The starting design is a 125-residue nanobody modelled against the RNA-binding protein KhpA from Chloroflexota.

Target sequence: MADNQEPKTPEELVKYIASNLVENTDEISIETVEEENKIILRLTVDENDKGKIIGKNGKIAKSIRNVLKLASTKDKNRYILEII

Starting nanobody: QVQLVETGGGLVQPGGSLRLSCTASGFTLGDSATNWVRQAPGKGLEWLSGIGEGGDIIYYADSVKGRFTISRDNAKNTLYLQMNSLQPDDTAVYFCAKAVDSGSFPPYGRGFDIWGQGTQVTVSS

Predicted complex (target, then binder):
């Protein structure tokens, strides 16, 4: 059986990270919006879970930003994460 | 000396739009997490939106998502809040604020260490 459990795209990666942090996994959704020079990942989570994505002192959000920057280097797209 | 100054408030009819600006002096906005917070008459502070130091992470509260858009122009050292579909319960004093910690906002960090004086937004027929 193939070992294909890792996220393959920035969208899948963000959703994977969020699903391991939030209480209400059923409320997670992500929408990808392409604009002229950037890709916006709109992550919807329950209001009470937004802090879990950001993390204490913003540490988790900063780690997600670093992962997205690495993805940007590989595929030449600028990614913006919107937590809504 | 460090300072944030908000402008762009005013009176607008329901359904209308306004764009608020917040200009920083004495520090670089792009190196910080910066946020919009409002206080309605007789109520406490409500965090609305924030943008992180690189501009790659953006947050919106449920009360404003889909209607408000935060942005930052690093060349002008200015934070913006575009407010669309305004309703009377959006009436408040709107503040911009710099987080102590990059990527932080009130319930999840050490709060804000630099605040503007605020700009009044009134939504009324």
């Amino acid at each position: 059986m193939a070992d294909n459990q890792e996220p393959k795209t920035p969208e899948e990666l963000v959703k994977y990270i969020a699903s391991n942090l939030v209480e209400n996994t059923d409320e997670i959704s992500i929408e990808t919006v392409e604009e002229e020079n950037k890709i916006i990942l709109r992550l919807t989570v329950d209001e009470n879970d937004k802090g879990k994505i950001i993390g204490k002192n913003g540490k988790i959000a900063k780690s997600i930003r670093n992962v997205l920057k690495l993805a940007s280097t590989k595929d030449k797209n600028r990614y913006i994460l919107e937590i809504i | 000396q460090v300072q944030l100054v908000e402008t762009g408030g005013g009176l607008v009819q329901p359904g209308g739009s306004l764009r608020l600006s917040c200009t920083a002096s004495g520090f670089t906005l792009g190196d910080s997490a910066t946020n919009w917070v409002r206080q309605a008459p007789g109520k406490g502070l409500e965090w609305l939106s924030g943008i992180g130091e690189g501009g790659d992470i953006i947050y919106y509260a449920d009360s404003v998502k889909g209607r408000f858009t935060i942005s930052r122009d690093n060349a002008k050292n200015t934070l913006y809040l575009q407010m669309n579909s305004l309703q009377p319960d959006d009436t408040a004093v709107y503040f911009c604020a710099k987080a102590v910690d990059s990527g932080s906002f009130p319930p999840y960090g050490r709060g804000f260490d630099i605040w503007g004086q605020g700009t009044q937004v009134t939504v009324s027929s």

Residues are numbered sequentially along each chain, not by an antibody scheme. The binder's CDR2 lies along a target strand, where binder Asp56, Ile58 and framework Tyr60 form backbone hydrogen bonds with target Leu81 and Ile83. Binder Asp56 and Asp62 make salt bridges with target Arg78 and Lys50, respectively, while CDR3 meets target Gly51, Ile54 and Asn57. All structures here, like every gain, loss or neutral effect, are computed rather than measured.

## Trial 1: Y59V

The predicted outcome of Y59V is a gain in binding. In CDR2, Tyr59 rests against target Ile54 and Ile83, whereas valine touches only Ile83. Binder Glu53 and Tyr108 gain contacts with target Arg65 and Lys50, so the smaller side chain may let its neighbours settle closer. This variant becomes the parent, the design on which further mutations are made.

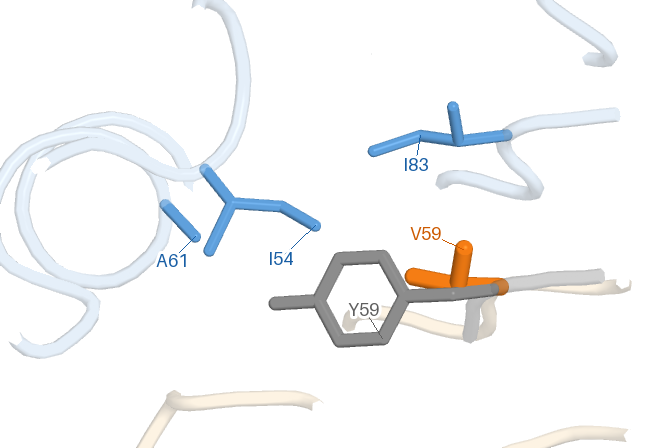
Y59V, with the old side chain in gray, the new in orange, and target Ile54, Ala61 and Ile83 in blue. Only one of the repeated predictions is pictured each time, with dashes for its possible hydrogen bonds; the discussion ignores those that don't recur across predictions.

## Trial 2: I57V and V59W

Relative to the parent, I57V with V59W makes a far poorer predicted binder. The parent's Ile57 contacts target Arg65 and Leu81, and its Val59 contacts Ile83, but the variant cannot be reliably placed. Crowding by tryptophan is plausible, though this trial cannot separate the mutations.

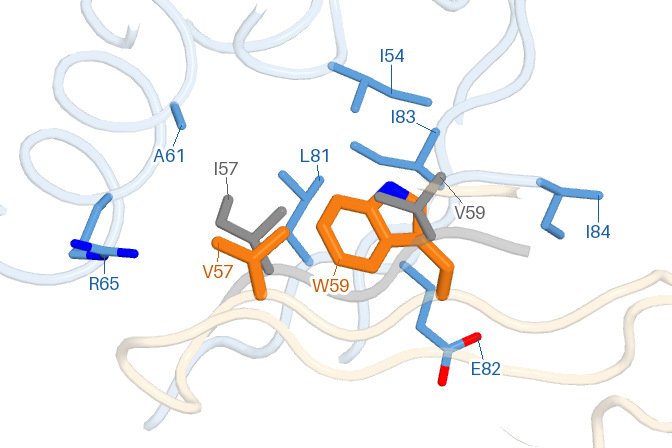
I57V and V59W near target Ile54, Arg65, Leu81 and Ile83.

## Trial 3: I58L

Per the model, I58L probably leaves recognition intact. Leucine keeps isoleucine's contacts with target Ile80 and Glu82 and its backbone bonds to Leu81 and Ile83, although binder Tyr108 loses touch with target Lys50 and Ile54. The parent is retained.

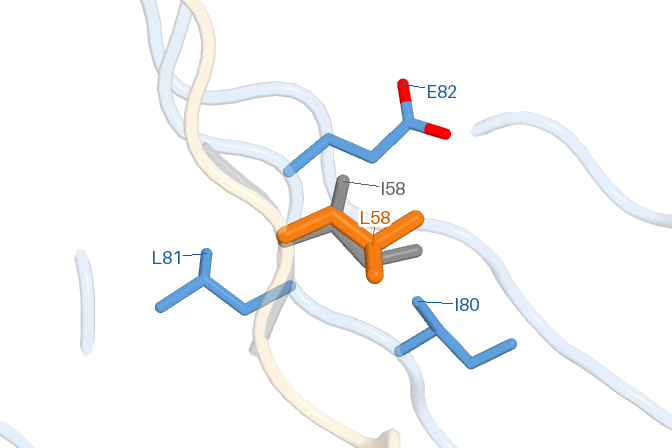
I58L beside target Ile80, Leu81 and Glu82.

## Trial 4: D56N

The computed result of D56N is a large loss of binding. In the parent, Asp56 forms salt bridges with target Arg65 and Arg78. Asparagine is similar in size but neutral, and it yields no dependable binding mode, suggesting that the charge matters.

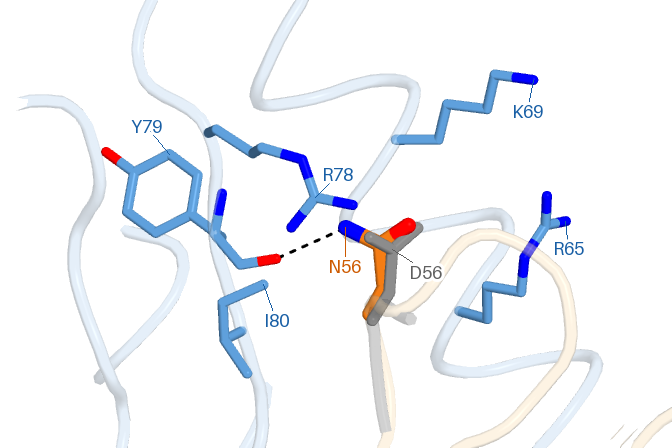
D56N near target Arg65, Lys69 and Arg78.

## Trial 5: E53D and F105M

Compared with the parent, E53D with F105M gives a better predicted binder. Binder Glu53 touches target Arg65 and makes a backbone hydrogen bond to it, whereas the shorter aspartate forms a salt bridge with it. In CDR3, methionine only grazes target Ile54, on which Phe105 rested. Binder Asp62 gains a backbone hydrogen bond to target Glu47, and binder Asp56 loses its bridge to Arg78. Neither mutation can be credited alone, and both are carried forward.

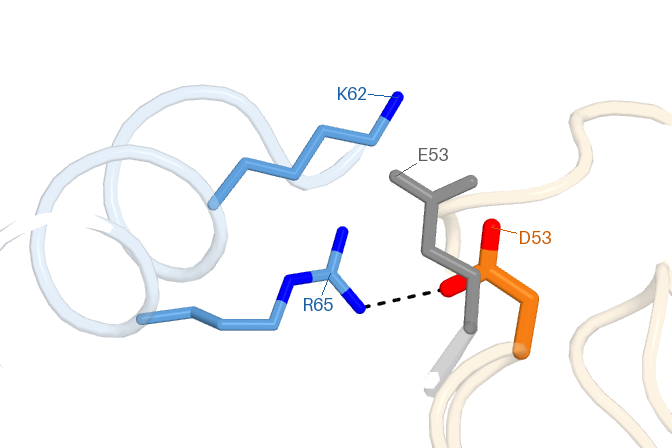
E53D beside target Lys62 and Arg65.

## Trial 6: I57F

According to the model, I57F probably impairs recognition severely. Phenylalanine keeps the contact with target Leu81, loses Arg65, and reaches Ile54, Ala61 and Ile83. The added hydrophobic contacts do not explain the loss, although the ring may fit poorly between the target's helices and strand.

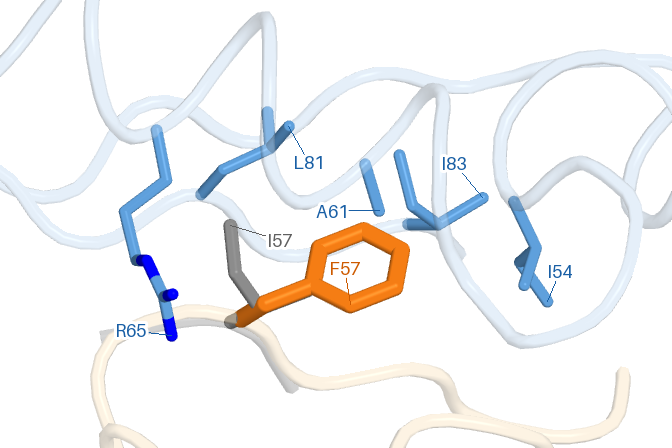
I57F among target Ile54, Ala61, Arg65, Leu81 and Ile83.

## Trial 7: G55H

The predicted effect of G55H is a steep drop in binding. Binder Gly55 lies at the edge of contact with target Arg78 and Ile80, and the histidine variant has no trustworthy placement. This part of CDR2 may need glycine's small size or backbone freedom.

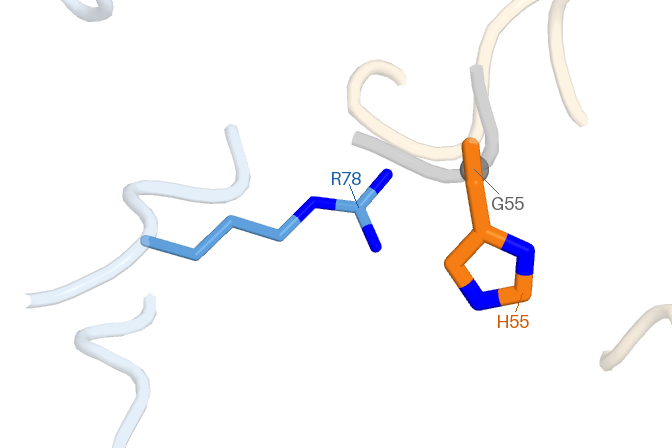
G55H near target Arg78.

## Trial 8: G54E

Against the parent, G54E makes the nanobody a far better predicted binder. Binder Gly54 scarcely reaches target Arg65 and Arg78. Glutamate lies against Arg65, forms salt bridges with it and Lys69, and makes a backbone hydrogen bond to Arg78. Binder Met105 also gains contact with target Arg65. The added acid appears to complement this basic patch, and the variant becomes the parent.

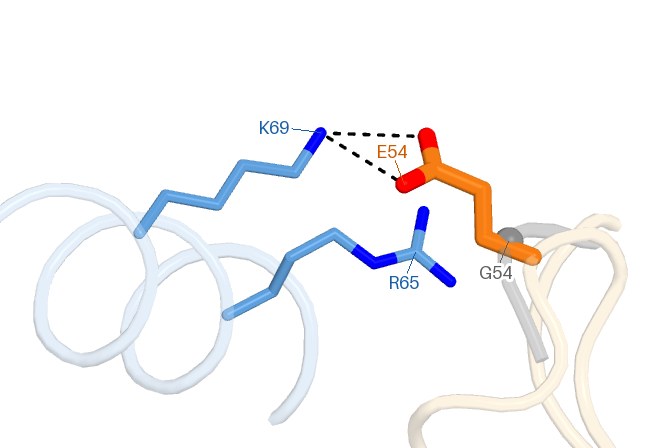
G54E beside target Arg65 and Lys69.

## Trial 9: D56T and I57R

In the model, D56T with I57R probably weakens recognition greatly. The parent's Asp56 pairs with target Arg65 and its Ile57 rests on Leu81, but no credible complex emerges for the variant. Removing an acid and adding a base near this positive surface could both contribute.

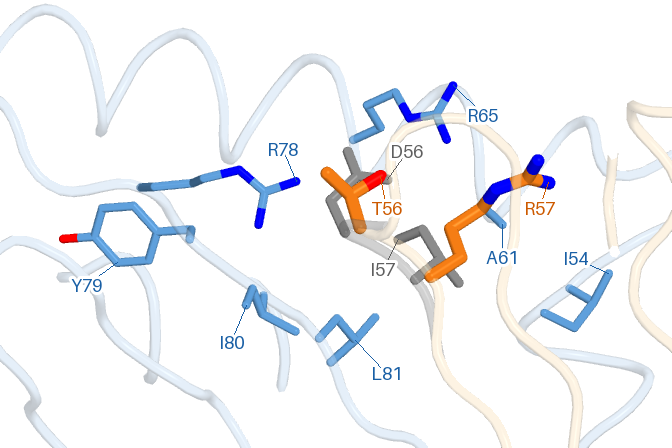
D56T and I57R, overlaid on the parent's pose, near target Arg65, Arg78 and Leu81.

## Trial 10: V59Y

The computed outcome of V59Y, which restores the starting residue, is a large loss of binding. Both side chains contact target Ile54 and Ile83, but their neighbours shift. Binder Ile57 trades target Leu81 for Ala61, and binder Ile58 gains Ile80. Binder Tyr60 and Asp62 lose backbone hydrogen bonds to target Lys50 and Glu47, suggesting that the ring disturbs how the segment sits.

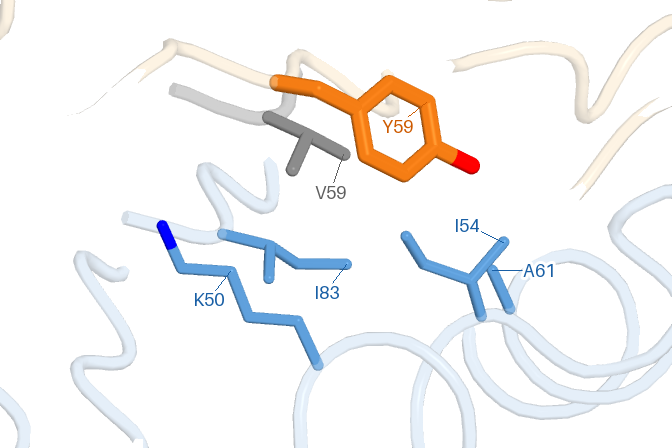
V59Y among target Lys50, Ile54, Ala61 and Ile83.

## Trial 11: D56S and R110T

Relative to the parent, D56S with R110T is expected to bind far more poorly. The parent's Asp56 bridges to target Arg65, while Arg110 in CDR3 only brushes target Asn57. The variant's placement is uncertain. Given D56N, loss of the acid is the likelier cause, but R110T is not tested alone.

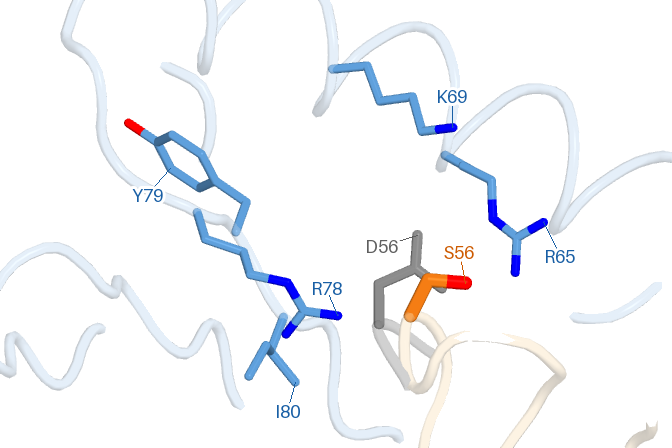
D56S, overlaid on the parent's pose, near target Arg65, Lys69 and Arg78.

## Trial 12: D53N and I57V

Per the model, D53N with I57V probably impairs recognition. At binder position 53, the salt bridge to target Arg65 becomes a hydrogen bond. Binder Val57 only skims target Ile54 and Leu81, whereas isoleucine sits against Leu81. Weaker charge pairing, looser packing or both could be responsible.

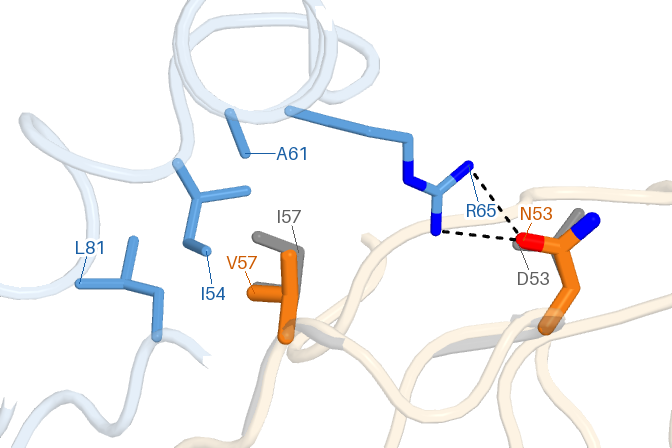
I57V and D53N near target Ile54, Ala61, Arg65 and Leu81.

## Trial 13: V59W

V59W alone brings a large predicted loss of binding. Like valine, tryptophan contacts target Ile54 and Ile83. However, binder Met105 leaves target Gly58, Lys62 and Arg65 for Ile54, while binder Ile57 gains Arg65. As with tyrosine, bulk here seems to unsettle the surrounding interface.

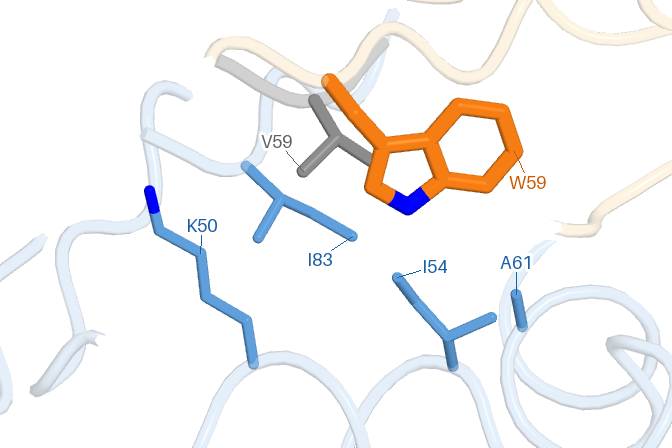
V59W among target Lys50, Ile54, Ala61 and Ile83.

## Trial 14: I58L

On the current parent, I58L gives a roughly equivalent predicted binder. Contact with target Glu82 persists, as do the bonds to Leu81 and Ile83. Those bonds use backbone atoms, which may explain the tolerance. The parent keeps Ile58.

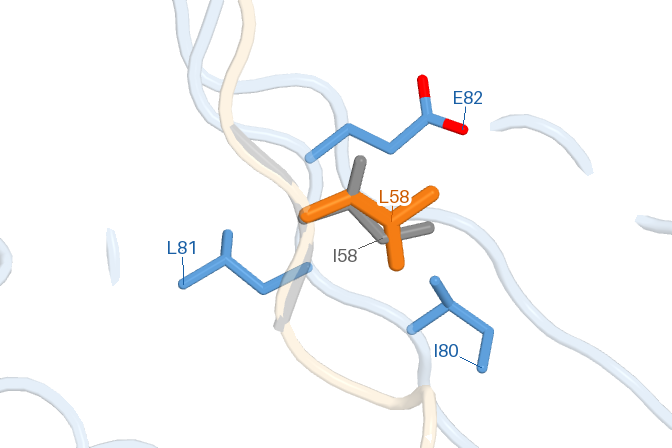
I58L alongside target Ile80, Leu81 and Glu82.

## Trial 15: D56G

The model indicates that D56G probably damages recognition badly. Glycine removes the side chain that lies against target Arg65 and pairs with its charge, and the variant lacks a reliable bound structure. Added flexibility may contribute, but every substitution tried here shares the loss of the carboxylate.

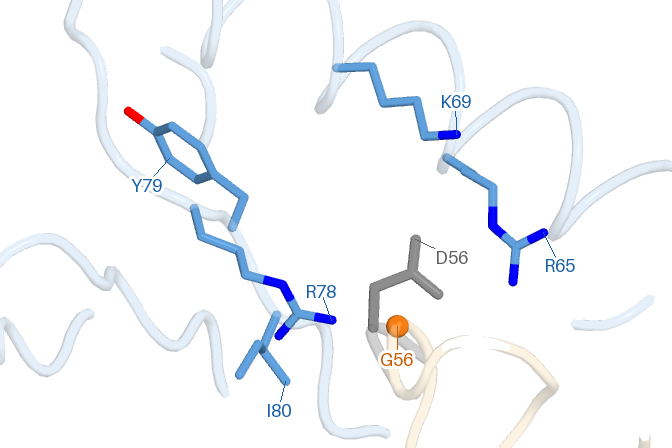
D56G, overlaid on the parent's pose, near target Arg65, Lys69 and Arg78.

## Trial 16: I57T and I58L

The predicted outcome of I57T with I58L is a large loss of binding. The parent's Ile57 and Ile58 contact target Leu81 and Glu82, respectively, but the variant cannot be positioned with confidence. Since I58L alone is neutral, the likely cause is the smaller, polar threonine facing a hydrophobic surface.

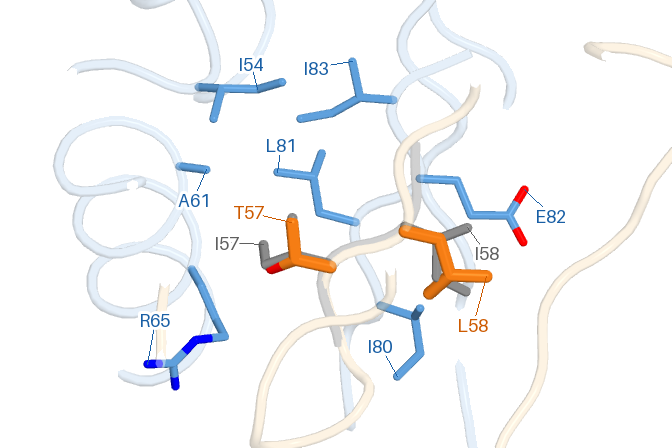
I57T and I58L near target Ile54, Ile80, Leu81, Glu82 and Ile83.

## The final design

The best design comes from trial 8 and carries E53D, G54E, Y59V and F105M. It is predicted to bind far better than the start, and its interface is modelled with confidence.

Final sequence: QVQLVETGGGLVQPGGSLRLSCTASGFTLGDSATNWVRQAPGKGLEWLSGIGDEGDIIVYADSVKGRFTISRDNAKNTLYLQMNSLQPDDTAVYFCAKAVDSGSMPPYGRGFDIWGQGTQVTVSS

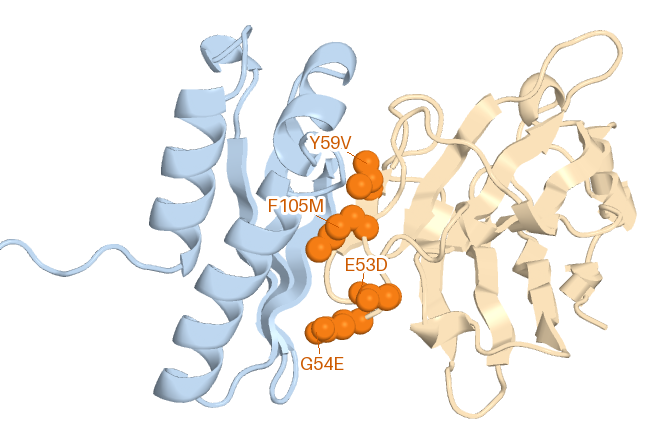
The final complex, with the target in pale blue, the binder in pale orange and side chains that differ from the start as orange spheres.

## What the target wants from a binder

The predictions favor an acidic CDR2, with Asp53, Glu54 and Asp56 pairing with target Arg65, and Glu54 also reaching Lys69. The backbone at binder positions 56, 58 and 60 bonds to target Leu81 and Ile83, and either isoleucine or leucine serves at 58. Aliphatic side chains suit the hydrophobic surface, with binder Ile57 on target Leu81 and binder Val59 on target Ile54 and Ile83. Binder Asp62, Met105 and Tyr108 add contacts with the target's helices, though their individual contributions are untested.

The predictions disfavor removing the acid at binder position 56, replacing Gly55 with histidine, and placing aromatic rings at 57 or 59. Smaller, polar or basic residues at 57 also look unfavorable, although that evidence comes only from paired mutations.